# Fitting an antibody to an acidic patch on a DUF3240 protein

Let us begin with a single glutamate. It sat on a helix of our target, a DUF3240 domain-containing protein from Betaproteobacteria, and four side chains of the starting antibody Fv converged on it, two from each chain.

Here is the target: MPDDSPAPGLVLLTLVVPVDLEEALSDLLLRAPDLAGFTVVAAEGHGTSVALVEPAERVRGYARRVYVQTVAQRARADALLAAIRAALPHANLYFWMTPVLAGGRLA

And here is the starting antibody: VH: QVQLQESGPGLVKPSETLSLTCTVSGFSSGLSFFHWVRQAPGKGLEWLGVINYSGKESYNTPFTSRLTISVDTSKNQFSLKLSSVTAADTAVYYCARAPRGGSEHWGQGTLVTVSS VL: EIVLTQSPDFQSVTPKEKVTITCRASQSVSFALHWYQQKPDQSPKLLIKHISELASGIPSRFSGSGSGTDFTLTINSLEAEDAATYYCQQRLQSPFTFGQGTKLEIK

Co-folded model of the target and the binder:
Amino acid sequence: MPDDSPAPGLVLLTLVVPVDLEEALSDLLLRAPDLAGFTVVAAEGHGTSVALVEPAERVRGYARRVYVQTVAQRARADALLAAIRAALPHANLYFWMTPVLAGGRLA
Amino acid sequence: QVQLQESGPGLVKPSETLSLTCTVSGFSSGLSFFHWVRQAPGKGLEWLGVINYSGKESYNTPFTSRLTISVDTSKNQFSLKLSSVTAADTAVYYCARAPRGGSEHWGQGTLVTVSS
Amino acid sequence: EIVLTQSPDFQSVTPKEKVTITCRASQSVSFALHWYQQKPDQSPKLLIKHISELASGIPSRFSGSGSGTDFTLTINSLEAEDAATYYCQQRLQSPFTFGQGTKLEIK
């Protein structure tokens, strides 16, 4: 099947952020001049495929994570990732992008 | 315009729980980070923890088992509870608000003495 | 944990002189280095955020510079009201540690 997915345009960028870095990432995002906004979602990592590396995680049996999500054109999402790498070079954040078919305000 | 004020008992007995409230006024709800910082007499500033307005918290490592920070958005208040206190917990306790970057707004501080 | 070491611990200074205070981080703190002033019996006051951005209402004789692990607070022409203790703080990664402080006194 040819890849007829929508042109690389609108995407949902998701970053997986340790709780220790949430404030710094939020500070960086609020300073970004062309970012419309972002959403922070609390998350818990469960199951045998989830690495439990912090002592507190090993005691409670799951990993606390924060998802930071924003909908943007692909080029802006790429530029944002570059800015995050430049500002937080040691953070080693996991990310992914999901195609967005449509987005906007209903009114 | 934004004002923070700490309140709570100034004297706490050893082994009991220190409980403080920070009341925020002159502020509409929004993304902000609320910090607790303390200063023992004659000593430097010690960061205790942070909470955002949605109730998500992070604590300084030595306090993870004793410290609870919470928020009551209906009253624009956030609270600190520190359990099992000793004389080493005697300090001035500050609440502070950081809308972006450093803490721009500070309460005036409240001295808490831990004494038998 | 990121340790911040200030230098000097104490300095006795004459009005109108230039004063330099340093803060060294045990690892990079990127953009997230802030400076506070605390006068006797007062709450800390934000002086500089993001290394070099003056906080609202702060006189232009204060400036900040540096990058990575090495940062400097400068007071270009000291005034008597600047007698205080100065703290650096990193807000890159929780726990958000402070330096041990630098006390300035007027001769």

Every structure and binding outcome here was predicted by modelling, and none was measured. Numbering runs sequentially along each chain, without an antibody numbering scheme.

Our glutamate was the target's Glu23. It formed a salt bridge with light-chain Arg91 and a hydrogen bond with heavy-chain His35, while heavy-chain Phe33 and light-chain Phe96 rested against it. Around it, the target offered more acids, Asp20, Glu22 and Asp27, and a nonpolar patch including Ala24, Ala87 and Leu88.

## Candidate 1

Changing heavy-chain Ser58 to Asp and Ala98 to Leu greatly reduced predicted binding relative to the start. The original residues had only grazed the target's Asp20 and Glu23, respectively, and the candidate could not be placed reliably. Aspartate may have been repelled, or leucine may have been too bulky; the pairing left both possibilities open.

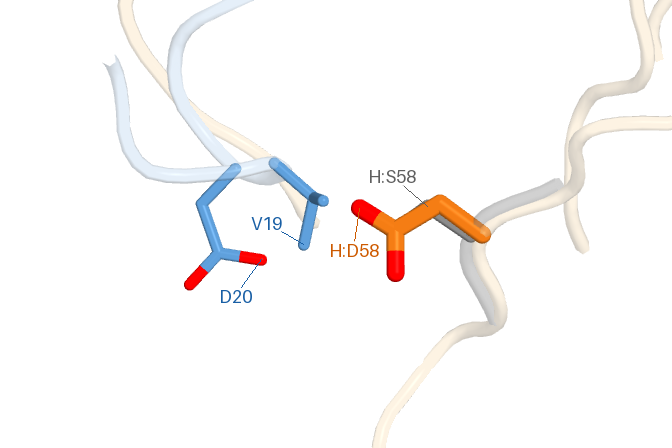
Heavy-chain Ser58 to Asp is overlaid on the earlier pose, with the old side chain gray, the new one orange, and target Val19 and Asp20 blue. In every panel, a dashed line is a polar contact in that particular model; the description keeps to bonds found in a majority of the models.

## Candidate 2

With light-chain Phe31 to Met, predicted affinity was lower. In CDR-L1, the ring had lain against the target's Ala24, Asp27, Leu28 and Ala87, whereas methionine merely brushed target Arg31. Light-chain Gln93 gained a hydrogen bond to target Asp20, but that apparently could not replace the broad aromatic contact.

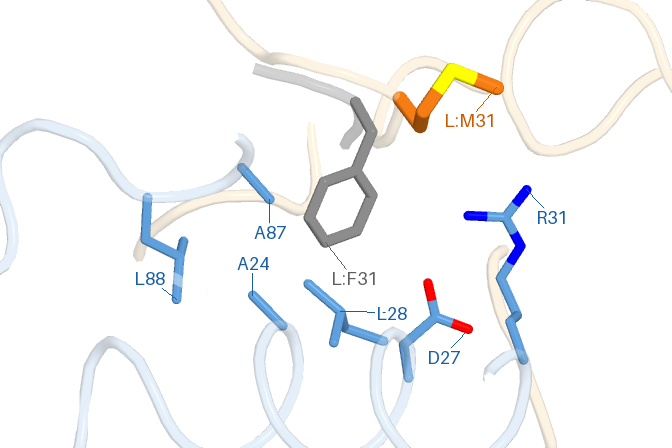
Light-chain Phe31 to Met is shown among target Ala24, Asp27, Leu28, Arg31 and Ala87.

## Candidate 3

Next came heavy-chain Leu31 to Ile and Arg100 to Ile, and the candidate ranked lower. Leucine had leaned on the target's Phe38, and arginine had lightly touched its Asp27 and Leu30. No dependable complex emerged, so we cannot tell whether altered shape or lost charge mattered more.

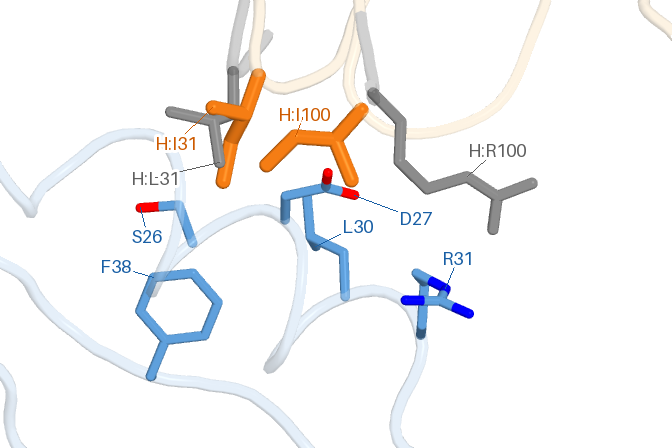
Heavy-chain Leu31 to Ile and Arg100 to Ile are overlaid on the earlier pose near target Asp27, Leu30 and Phe38.

## Candidate 4

Heavy-chain Phe33 to Tyr, together with light-chain Gln93 to Val, left predicted binding essentially unchanged. Tyrosine kept the ring's packing and added hydrogen bonds to the target's Glu22 and Ser26. Valine covered target Asp20 and Leu21, as glutamine had. Notice that extra hydrogen bonds brought this pair no net benefit, perhaps because polar groups must shed water to form them.

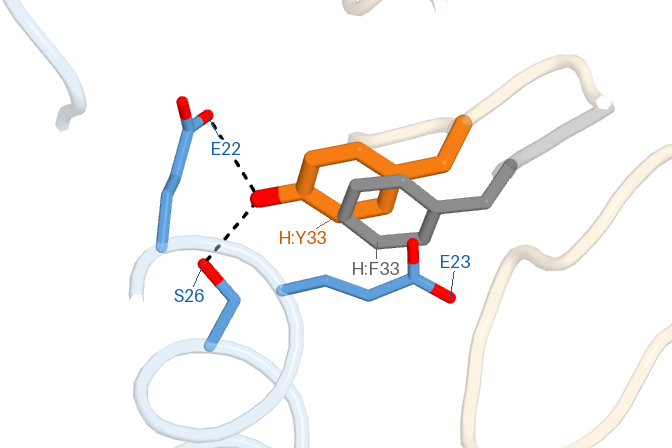
Heavy-chain Phe33 to Tyr appears beside target Glu22, Glu23 and Ser26.

## Candidate 5

For light-chain Ser28 to Gly and Arg91 to Gln, the predicted effect was strongly negative. Serine had made no lasting target contact, but arginine, in CDR-L3, had supplied the salt bridge to target Glu23. The antibody found no convincing placement. Losing that charge was the likelier cause, although glycine could also have loosened CDR-L1.

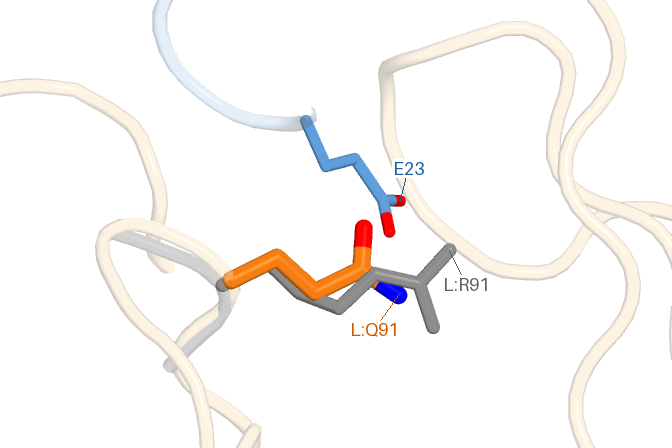
Light-chain Arg91 to Gln is superimposed on the earlier pose at target Glu23.

## Candidate 6

Light-chain Arg91 to Ile and Leu92 to Ile together ranked far lower. Isoleucine could not reproduce the salt bridge to target Glu23, and the second change may have disturbed packing against target Leu88. The modelled complex was again uncertain. Suspicion fell on the arginine a second time, though it was never changed alone.

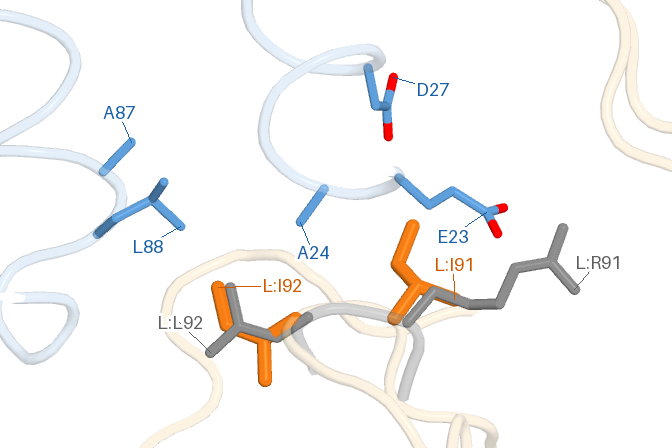
Light-chain Arg91 to Ile and Leu92 to Ile are overlaid on the earlier pose near target Glu23 and Leu88.

## Candidate 7

On its own, heavy-chain Arg100 to Phe sharply lowered predicted affinity. This CDR-H3 arginine had only skimmed the target's Asp27 and Leu30, and the candidate gave no trustworthy structure, so the contacts did not explain the loss. Positive charge near an acidic surface may have helped from a distance.

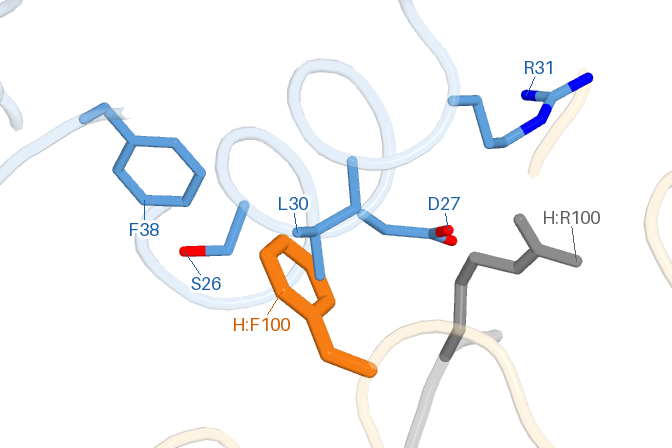
Heavy-chain Arg100 to Phe is superimposed on the earlier pose beside target Asp27 and Leu30.

## Candidate 8

Light-chain Ser30 to Met reduced predicted binding. Serine had hydrogen-bonded to the backbone of target Ala87. Methionine, longer and without a hydroxyl, presumably gave up that bond, although its position could not be established.

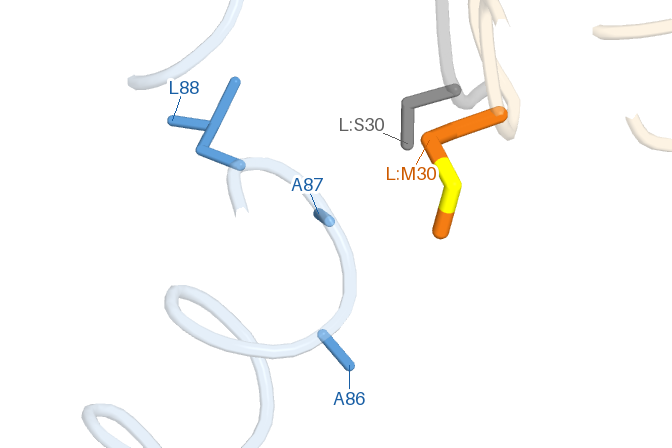
Light-chain Ser30 to Met is shown near target Ala86, Ala87 and Leu88.

## Candidate 9

After light-chain Leu92 to Lys, predicted affinity was much lower. Leucine had nestled against the target's Leu88, and a charged group probably suited that greasy neighbour poorly, though no reliable arrangement was available to check. The starting antibody remained the best design so far.

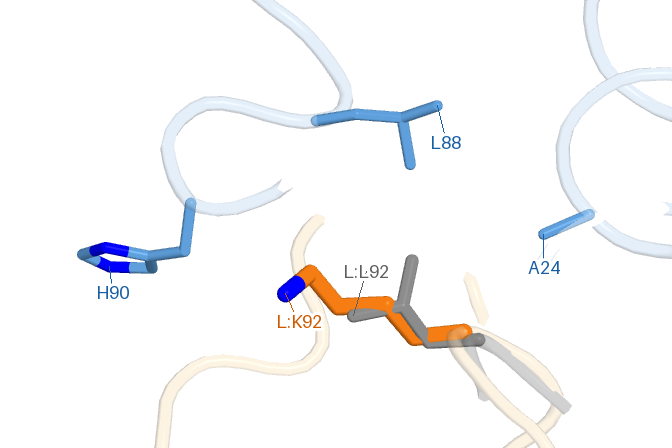
Light-chain Leu92 to Lys is overlaid on the earlier pose near target Ala24, Leu88 and His90.

## Candidate 10

The predicted effect of heavy-chain His35 to Ala was roughly neutral. The hydrogen bond to target Glu23 disappeared, and alanine made no consistent contact, while heavy-chain Lys56 picked up target Ala42. So at least one bond to our glutamate appeared dispensable.

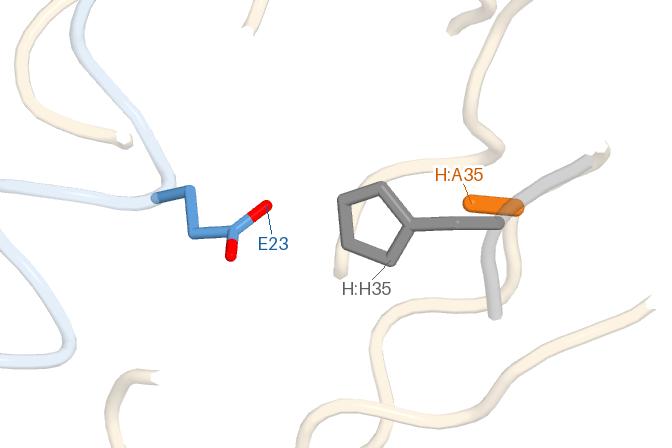
Heavy-chain His35 to Ala appears beside target Glu23.

## Candidate 11

Light-chain Ser94 to Asn ranked lower. Serine had held the target's Asp20 through a backbone-to-backbone hydrogen bond. Asparagine still hydrogen-bonded to that residue, but the backbone pairing was gone. Light-chain Gln93 also lost target Leu21, and heavy-chain Lys56 lost target Val66, suggesting that the fit had shifted.

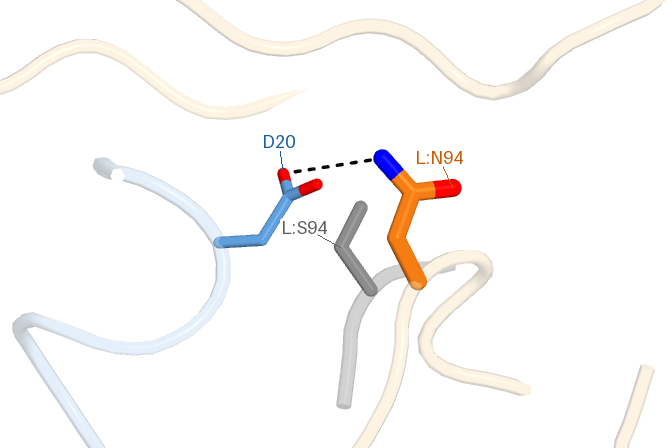
Light-chain Ser94 to Asn is shown at target Asp20, with the old antibody overlaid on the new pose.

## Candidate 12

Heavy-chain Lys56 to Thr improved predicted binding. In CDR-H2, lysine had touched the target's Val19 and Val66, but had also brought its positive charge close to target Arg64. Short, neutral threonine settled against that arginine instead, plausibly relieving repulsion. Even an acidic site can have a basic edge. This became the best design so far, and the threonine was carried forward.

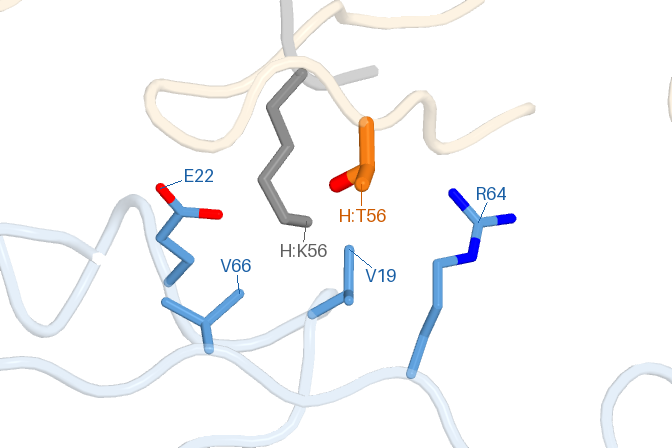
Heavy-chain Lys56 to Thr is shown among target Val19, Glu22, Arg64 and Val66.

## Candidate 13

On that new background, heavy-chain Phe33 to Lys and light-chain Ser94 to Glu left predicted binding about the same. Lysine traded the ring's packing against target Glu22, Glu23 and Ser26 for a salt bridge to Glu22. The new glutamate preserved the backbone bond to target Asp20. The two effects may have offset each other, and neither change was kept.

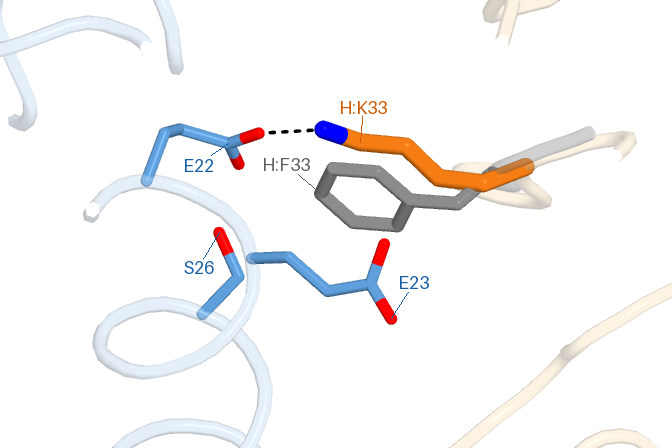
Heavy-chain Phe33 to Lys appears beside target Glu22, Glu23 and Ser26.

## Candidate 14

With light-chain Ala32 to Phe and Ser94 to Ala, predicted affinity was higher. Where Ala32 had made no steady contact, the ring reached the target's Ala24, Asp27 and Leu88, taking over the first two from light-chain Phe31. Light-chain Ala94 kept the backbone bond to target Asp20, which also gained a hydrogen bond from heavy-chain Ser58.

Filling unused space with a ring seemed a reasonable explanation, but neither change was tested alone. Both were carried forward in the best design so far.

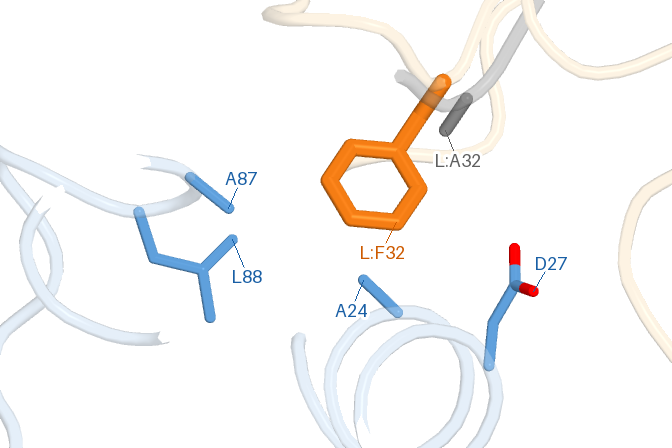
Light-chain Ala32 to Phe is shown among target Ala24, Asp27, Ala87 and Leu88.

## Candidate 15

Heavy-chain Phe33 to Asn and Ser58 to Asn ranked about level with that design. Asn33 exchanged aromatic packing for a hydrogen bond to target Glu23. Asn58 replaced serine's bond to target Asp20 with one to the backbone of target Val19, and lay against both residues. The exchanges apparently balanced, and neither was retained.

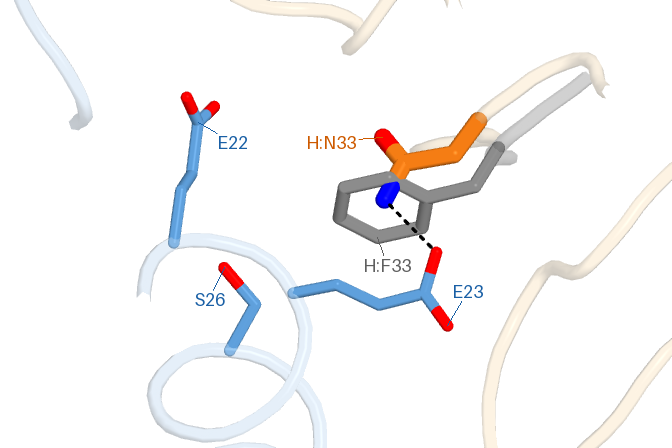
Heavy-chain Phe33 to Asn appears near target Glu22, Glu23 and Ser26.

## Candidate 16

With heavy-chain Phe33 to Arg and Tyr53 to His, predicted binding was effectively unchanged. Arginine kept only the packing against target Glu23, forming no salt bridge. Tyrosine had contacted target Val40 and bonded through its backbone to target Glu22, whereas histidine just grazed Glu22. The contacts did not explain why these losses were tolerated, and the pair was not adopted.

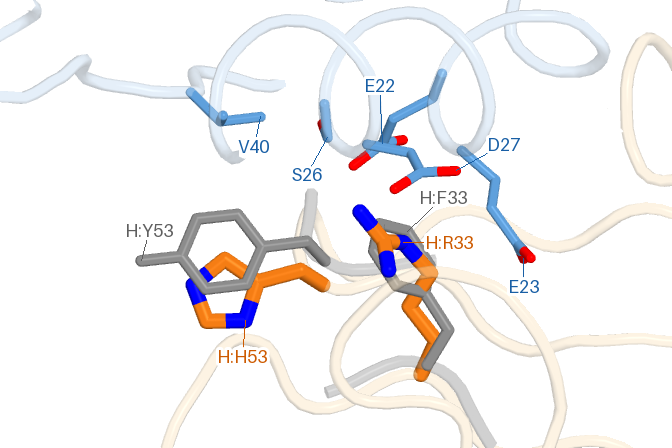
Heavy-chain Phe33 to Arg and Tyr53 to His are shown near target Glu22, Glu23 and Val40.

## The final design and its lessons

The overall best was candidate 14, carrying heavy-chain Lys56 to Thr with light-chain Ala32 to Phe and Ser94 to Ala. It ranked far higher than the start, although its predicted interface was only moderately confident.

Here is its sequence: VH: QVQLQESGPGLVKPSETLSLTCTVSGFSSGLSFFHWVRQAPGKGLEWLGVINYSGTESYNTPFTSRLTISVDTSKNQFSLKLSSVTAADTAVYYCARAPRGGSEHWGQGTLVTVSS VL: EIVLTQSPDFQSVTPKEKVTITCRASQSVSFFLHWYQQKPDQSPKLLIKHISELASGIPSRFSGSGSGTDFTLTINSLEAEDAATYYCQQRLQAPFTFGQGTKLEIK

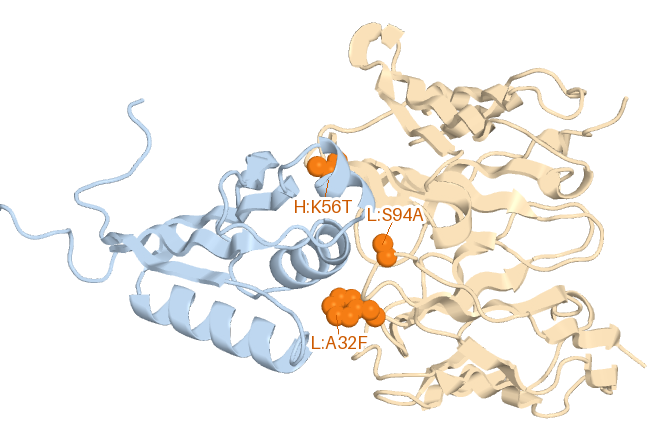
The whole final complex shows the target in pale blue, the antibody in pale orange and the changed side chains as orange spheres.

So what did this target want? Along its acidic helix, the predictions favored keeping positive charge: light-chain Arg91 against target Glu23, and heavy-chain Arg100 near target Asp27. Beside target Arg64, they preferred neutral threonine to lysine at heavy-chain position 56.

Around the target's Ala24, Ala87 and Leu88, they favored light-chain rings at 31 and probably 32, a hydrogen-bonding serine at 30, and leucine at 92. At light-chain position 94, the backbone bond to target Asp20 seemed to matter most, and alanine sufficed. Heavy-chain position 35 tolerated alanine, and position 33 accepted varied side chains, though always alongside another change.

The predictions therefore favored a binder that covered the nonpolar patch and preserved that backbone bond, while avoiding the loss of either arginine and keeping lysine away from the target's Leu88 and Arg64.